# Fitting a nanobody to a helical face of a methyl-accepting chemotaxis protein

This site on a methyl-accepting chemotaxis protein posed a problem of mixed chemistry. Its helices placed leucines and valines beside acids and amides, so a binder had to cover nonpolar surface without stranding polar groups that had lost their water.

Target sequence: MDRPLLLVWQDEFSQQVPIIDEQHRAILATINSLHYFLQQGLEFESLLPTVKLLISYIVFHYKTEEGILNSTEYPELKNYQQLMDNLITEFKVVCEHAKHQKRPEQVLIFLKDWWQAHLSEHKTITPYLHDWSGEYCRVDKLGEREK

Starting nanobody sequence: EVQLVESGGGLVQPGGSLRLSCAASGRTFRFLPYAWYRQAPGKGRELVAGIFVKGTTYYADSVKGRFTISRDNAKNTLYLQMNSLRPEDTAVYYCVAMDKVNLDFEVVESGADDYWGQGTLVTVSS

A model of the two together, with the target as the first chain:
């Protein structure tokens, strides 16, 4: 039986940027935890604190990406920021619908689709993430390497 | 900037159907949520239906089960399928690109202005 969620990290998920990979792993682990507890029959309302934590962590992850992409001058940064804000708003609506309709599986479907779309966005942003890894190691980024 | 052009309005009998279209220009269609609003004579504008970037939909109670909103990102087009039309559905229908900026990230003043089309008239009359 195949699971409907991404449960196992795949090597091709790596963006070759350690902090980004770490944050992606944390997001997947939290999604998998939601999946597990819903399969155990927990009421969706008892999982709302975990959903709130996931939303906060995804926002934190986006801020990490935005900081890097700003420093490497990613040309579509403003559109990326707008998309991410709209995705967070939509996720909150999905959670509200799932609660009222007693259909918590809709939350997992949304998160799985979100992960696939997020990986697709990485095809365009990852080259700019790689440039940052070299950029933060540069002396002029530190500004205070010696004065 | 988004330019929005509605089409598909017209005269229809009660119980009939119409499909409204909204063509969006520009390259930002897939990044924005969209909605249909309507304004009946002598009344304010009211929400009819909305659709988020990943396709989650919401509807006014008065149209649930009769109207269906959809979007086609490849064609930059928003749709409203209206079935089982009633005389109270008579209104000018507007396509709206909704600019929503969440302040949780920082204070970013988005201007807060949604982008509106010019509207298309739907008349439901025997």

All structures and binding changes were computed, and none was confirmed by measurement. Residues were numbered sequentially along each chain, not by an antibody scheme. Each mutant was built on the running best, initially the starting nanobody.

## 1. Mutant F31N

Variant F31N, in CDR1, showed a predicted loss in affinity and was dropped. The phenylalanine had rested against target N79 and L83. Asparagine kept L83 and the backbone hydrogen bond to target N86, but gave up N79. Binder R30 also lost its salt bridge to target E121, and binder V53 its contact with L83, so the cost may have extended beyond the missing ring.

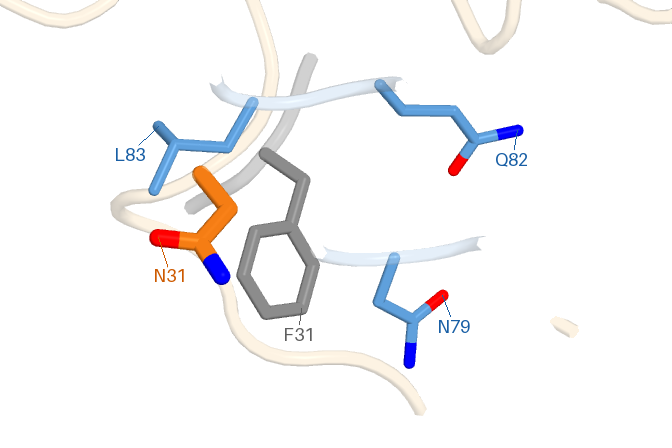
F31N beside target N79, Q82 and L83, with the old side chain gray, the new one orange and target residues blue. In every panel, a dashed line is a polar contact in that particular model; a bond that most other predictions lack is treated as absent in the text.

## 2. Mutant P33S

The CDR1 swap P33S was classified by prediction as affinity-reducing and was set aside. Proline had lain against target N86, whereas serine only grazed it, and the binder shifted position. The proline ring probably supplied both contact surface and a restraint on the loop.

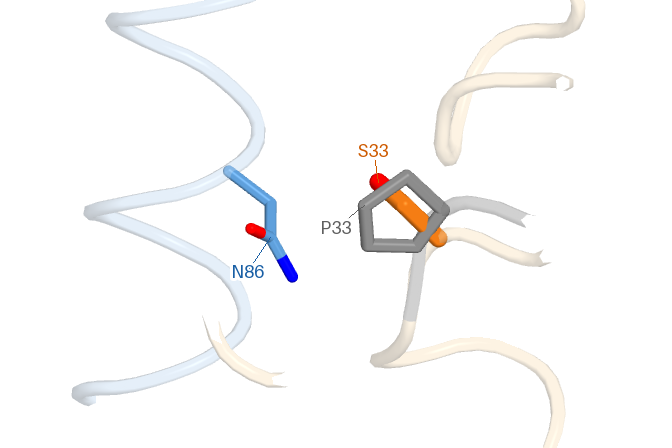
P33S beside target N86.

## 3. Mutant T56S

There was reason to expect that T56S, in CDR2, made binding weaker, so threonine stayed. Serine preserved the backbone and side-chain hydrogen bonds to target E90 but no longer reached target V94. That suggested a role for threonine's methyl group alongside its hydroxyl.

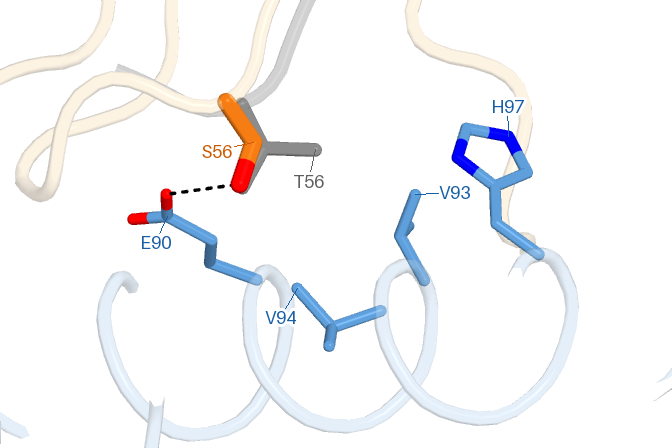
T56S with target E90, V93, V94 and H97.

## 4. Mutant L103A

The modelled grip of the L103A variant tightened, making it the running best. This CDR3 leucine had made no consistent target contact, and alanine merely brushed target T89 and V93. Nearby, however, binder K100 gained packing and a salt bridge with target D85. Removing bulk may have let the loop settle where those opposite charges could pair.

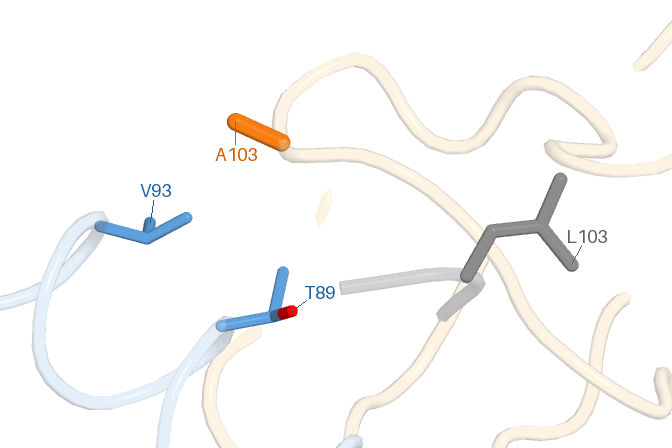
L103A near target T89 and V93, with the old binder overlaid on the new pose.

## 5. Mutant P33D

Predicted binding after P33D, in CDR1, was far worse than that of the running best, and proline stayed. No reliable complex emerged, so the new contacts were unknown. Like serine, aspartate removed the ring that had met target N86, and it also brought negative charge toward an acidic surface, a plausible further penalty.

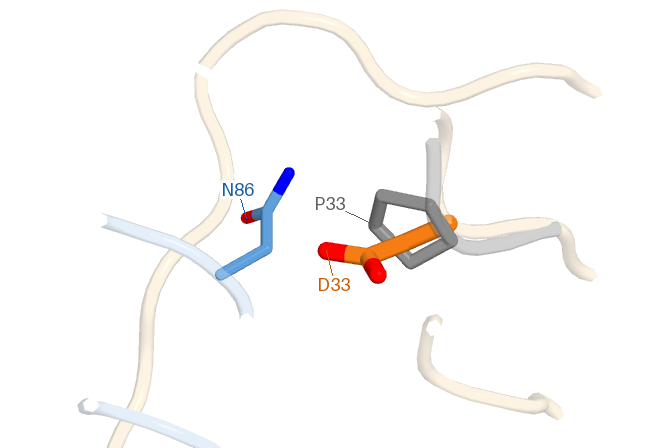
P33D near target N86, with the variant overlaid on the earlier design's pose.

## 6. Mutant V53F, K54Y, K100N

V53F and K54Y in CDR2, with K100N in CDR3, were predicted to reduce affinity sharply and were discarded. Valine had touched target L83, N86 and L87, of which phenylalanine kept only L83. Tyrosine added target L83, W114 and A117 but lost the lysine's contact with target D113. Asparagine gave up the salt bridge to target D85, and binder P33 lost target N86. The added nonpolar contacts apparently could not compensate, though no single swap could be blamed.

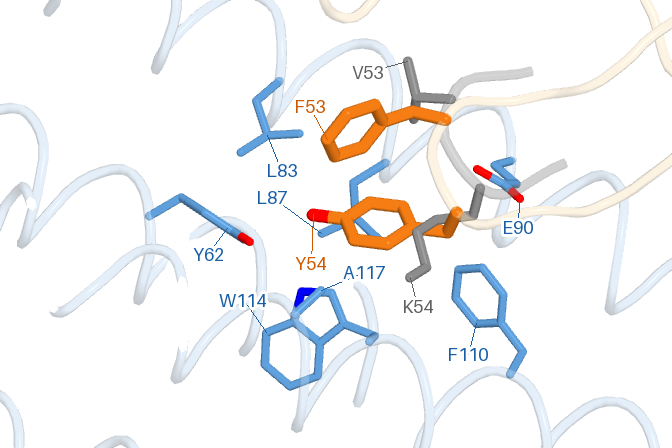
K54Y and V53F among target residues including L83, L87, E90, F110 and W114.

## 7. Mutant R30Y, V53L, K100Y

Variant R30Y, V53L, K100Y, with one swap in each CDR, showed a computed loss in affinity and was not kept. Leucine reproduced valine's contacts, but the tyrosines removed the salt bridges to target E121 and D85. Binder Y100 still leaned on target Q82 and D85, while binder F31 lost its backbone hydrogen bond to target N86. Together, the polar losses probably outweighed any new packing.

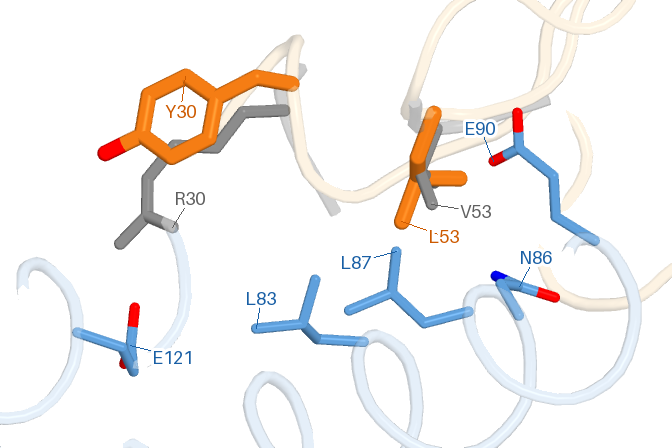
V53L and R30Y with target L83, N86, L87, E90 and E121.

## 8. Mutant F31N on the L103A background

F31N, now alongside L103A, was predicted to be affinity-enhancing and was carried forward. Asparagine kept only target L83, and the bridge from binder R30 to target E121 again disappeared. This time CDR3 gained contacts: D99 settled against target Q82, and V101 made a backbone hydrogen bond to target N86, which binder positions 31 and 53 had released. Only L103A distinguished this from mutant 1, suggesting that the altered CDR3 could exploit a rearrangement that had previously been costly.

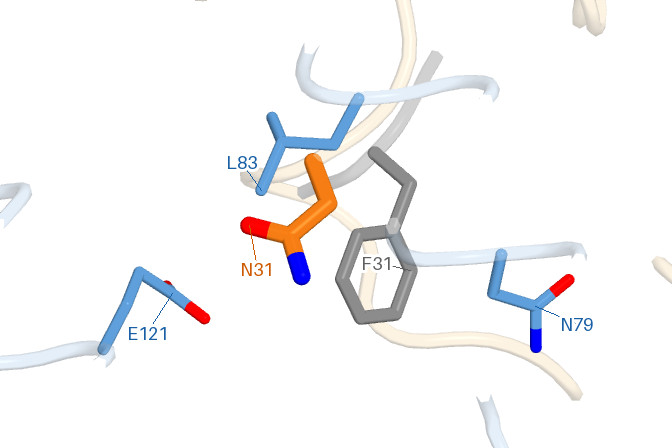
F31N with target N79, L83 and E121.

## 9. Mutant Y34F, M98F, D114V

Y34F in CDR1, with M98F and D114V in CDR3, was expected to make binding stronger, and all three joined the running best. Binder positions 34 and 114 had no persistent target contact before or after, and position 98 still only skimmed target N86. Binder V101 gained packing against N86. These more hydrophobic residues may have supported the loops internally, but the contacts explained little and singled out no swap.

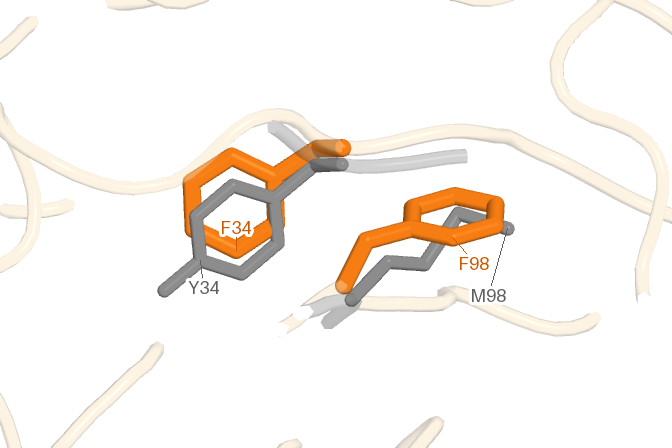
M98F and Y34F, with no target residue close enough to be drawn.

## 10. Mutant R27L, V53E, T56V

With R27L in CDR1 and V53E and T56V in CDR2, the predicted grip loosened greatly, and the mutant was rejected. It could not be placed with confidence, so any explanation rested on the old contacts. Leucine could not replace arginine's hydrogen bonds to target N79 and Q82. Glutamate put a charge where valine had met target L83 and L87, and V56 lacked the hydroxyl that had bonded to target E90. Any of these could have contributed.

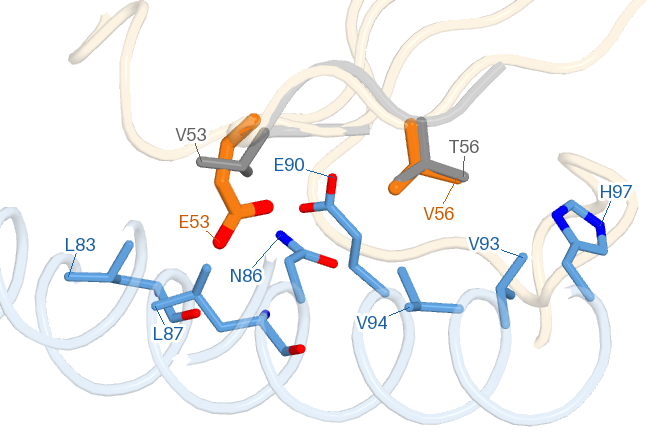
V53E and T56V with target residues including L83, L87, E90 and V94.

## 11. Mutant F52R

Computed binding after F52R, in CDR2, was far worse than that of the running best, so phenylalanine remained. Its ring had covered target E90 and V93. Arginine might in principle have paired with E90, but no dependable pose resulted, suggesting that this spot suited a flat, nonpolar surface better than a countercharge.

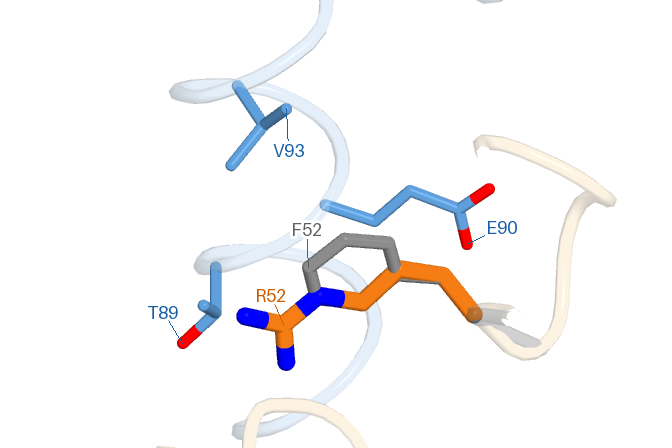
F52R near target T89, E90 and V93, with the variant overlaid on the earlier design's pose.

## 12. Mutant R27K

R27K, in CDR1, was predicted to roughly preserve affinity and was not adopted. Arginine had hydrogen-bonded to target N79 and Q82, which lysine scarcely reached, and binder V101 lost its packing with target N86. Those contacts apparently added little net benefit, perhaps because water could satisfy the same amides.

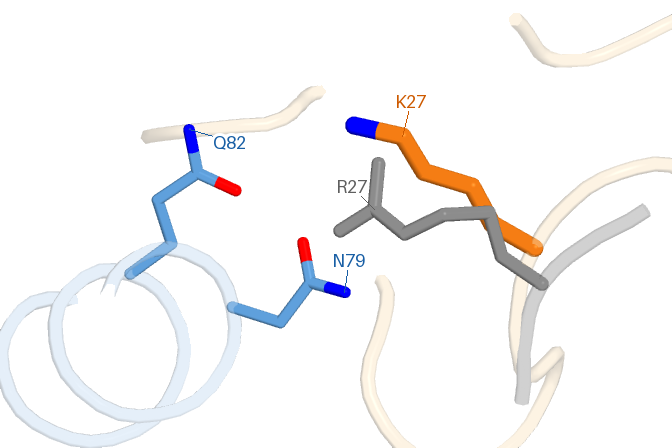
R27K beside target N79 and Q82.

## 13. Mutant F52Y, T56R, F98P

The mutant combining F52Y and T56R in CDR2 with F98P in CDR3 was predicted to be strongly affinity-reducing and was dropped. Its placement was uncertain. Tyrosine added a hydroxyl to the ring that had met target E90 and V93, arginine replaced a compact fit against target E90 and V94, and proline removed a backbone hydrogen-bond donor. Crowding or loop distortion was plausible, but the effects could not be separated.

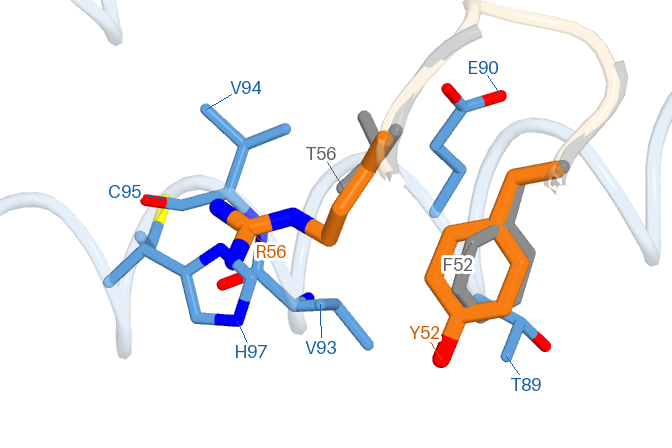
F52Y and T56R near target residues including E90, V93 and V94, with the variant overlaid on the earlier design's pose.

## 14. Mutant F98R

There was reason to expect that F98R, in CDR3, made binding much weaker, and it was not retained. Phenylalanine had hardly touched target N86, and arginine found no lasting target partner. Although binder D99 gained a hydrogen bond to target Q82, binder T56 and V101 lost their packing with target V94 and N86, respectively. A charge here probably disturbed the support beneath both loops.

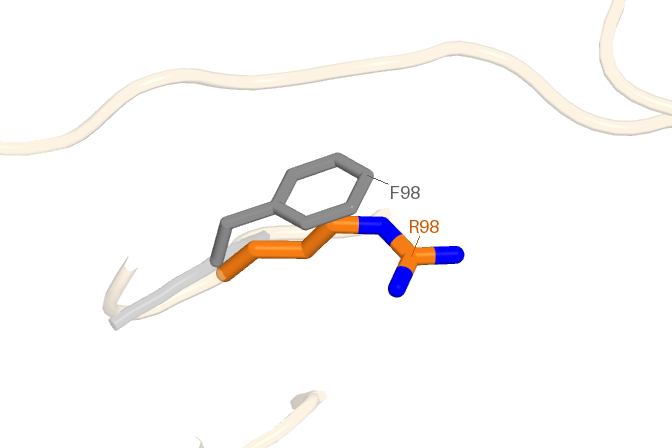
F98R, with no target residue near enough to be shown.

## 15. Mutant D99E

The modelled grip of the D99E variant neither tightened nor loosened appreciably, and the running best stood. In CDR3, glutamate kept aspartate's packing with target Q82 and backbone hydrogen bond to target N86, and added a hydrogen bond to Q82. The cost of ordering a longer side chain may have offset that bond.

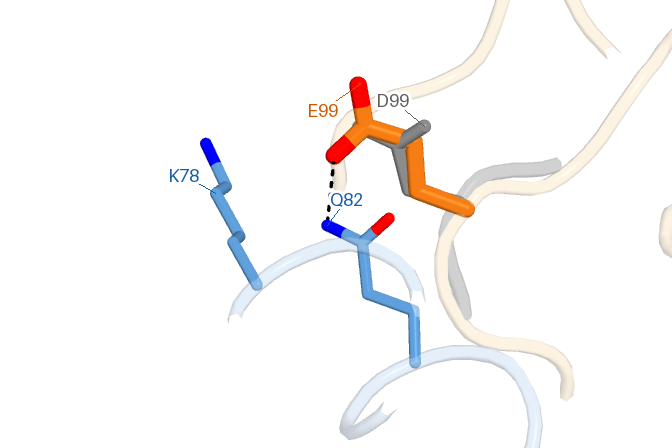
D99E beside target K78 and Q82.

## The best design and what the target favored

Mutant 9 was best overall, with far better predicted binding than the start. It carried F31N, Y34F, M98F, L103A and D114V, and its interface was modelled with confidence.

Final sequence: EVQLVESGGGLVQPGGSLRLSCAASGRTFRNLPFAWYRQAPGKGRELVAGIFVKGTTYYADSVKGRFTISRDNAKNTLYLQMNSLRPEDTAVYYCVAFDKVNADFEVVESGADVYWGQGTLVTVSS

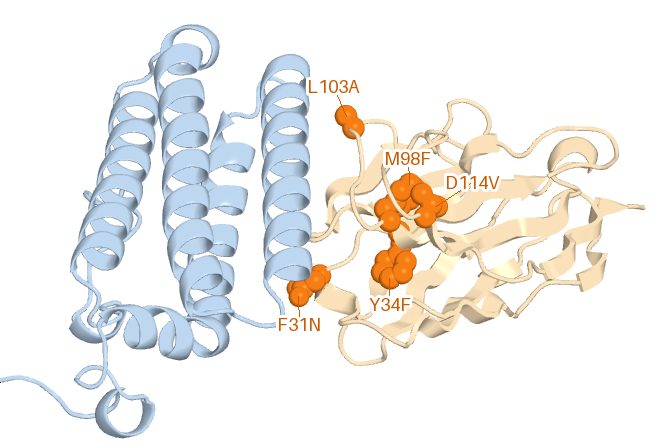
The whole final complex, with the target pale blue, the binder pale orange and side chains that differ from the start as orange spheres.

The predictions favored a CDR2 that held target E90 through backbone hydrogen bonds from binder positions 53 to 56. Its preferred side chains were aromatic F52 against target V93, compact nonpolar V53 against target L83 and L87, positive K54 reaching target D113, and T56 offering both hydroxyl and methyl. The preferences at 53 and 54 rested only on combined swaps.

Elsewhere, they favored binder P33 against target N86 and a CDR3 that bonded to N86 through D99 and V101 while pairing K100 with target D85. A small residue at binder position 103 and a hydrophobic one at 98 appeared to support this arrangement, and N31 helped only once A103 was present. Position 27 tolerated arginine or lysine, and 99 either acid.

The predictions argued against replacing binder P33, trimming T56, putting arginine at 52 or 98, or combining swaps that traded charged contacts for aromatic bulk.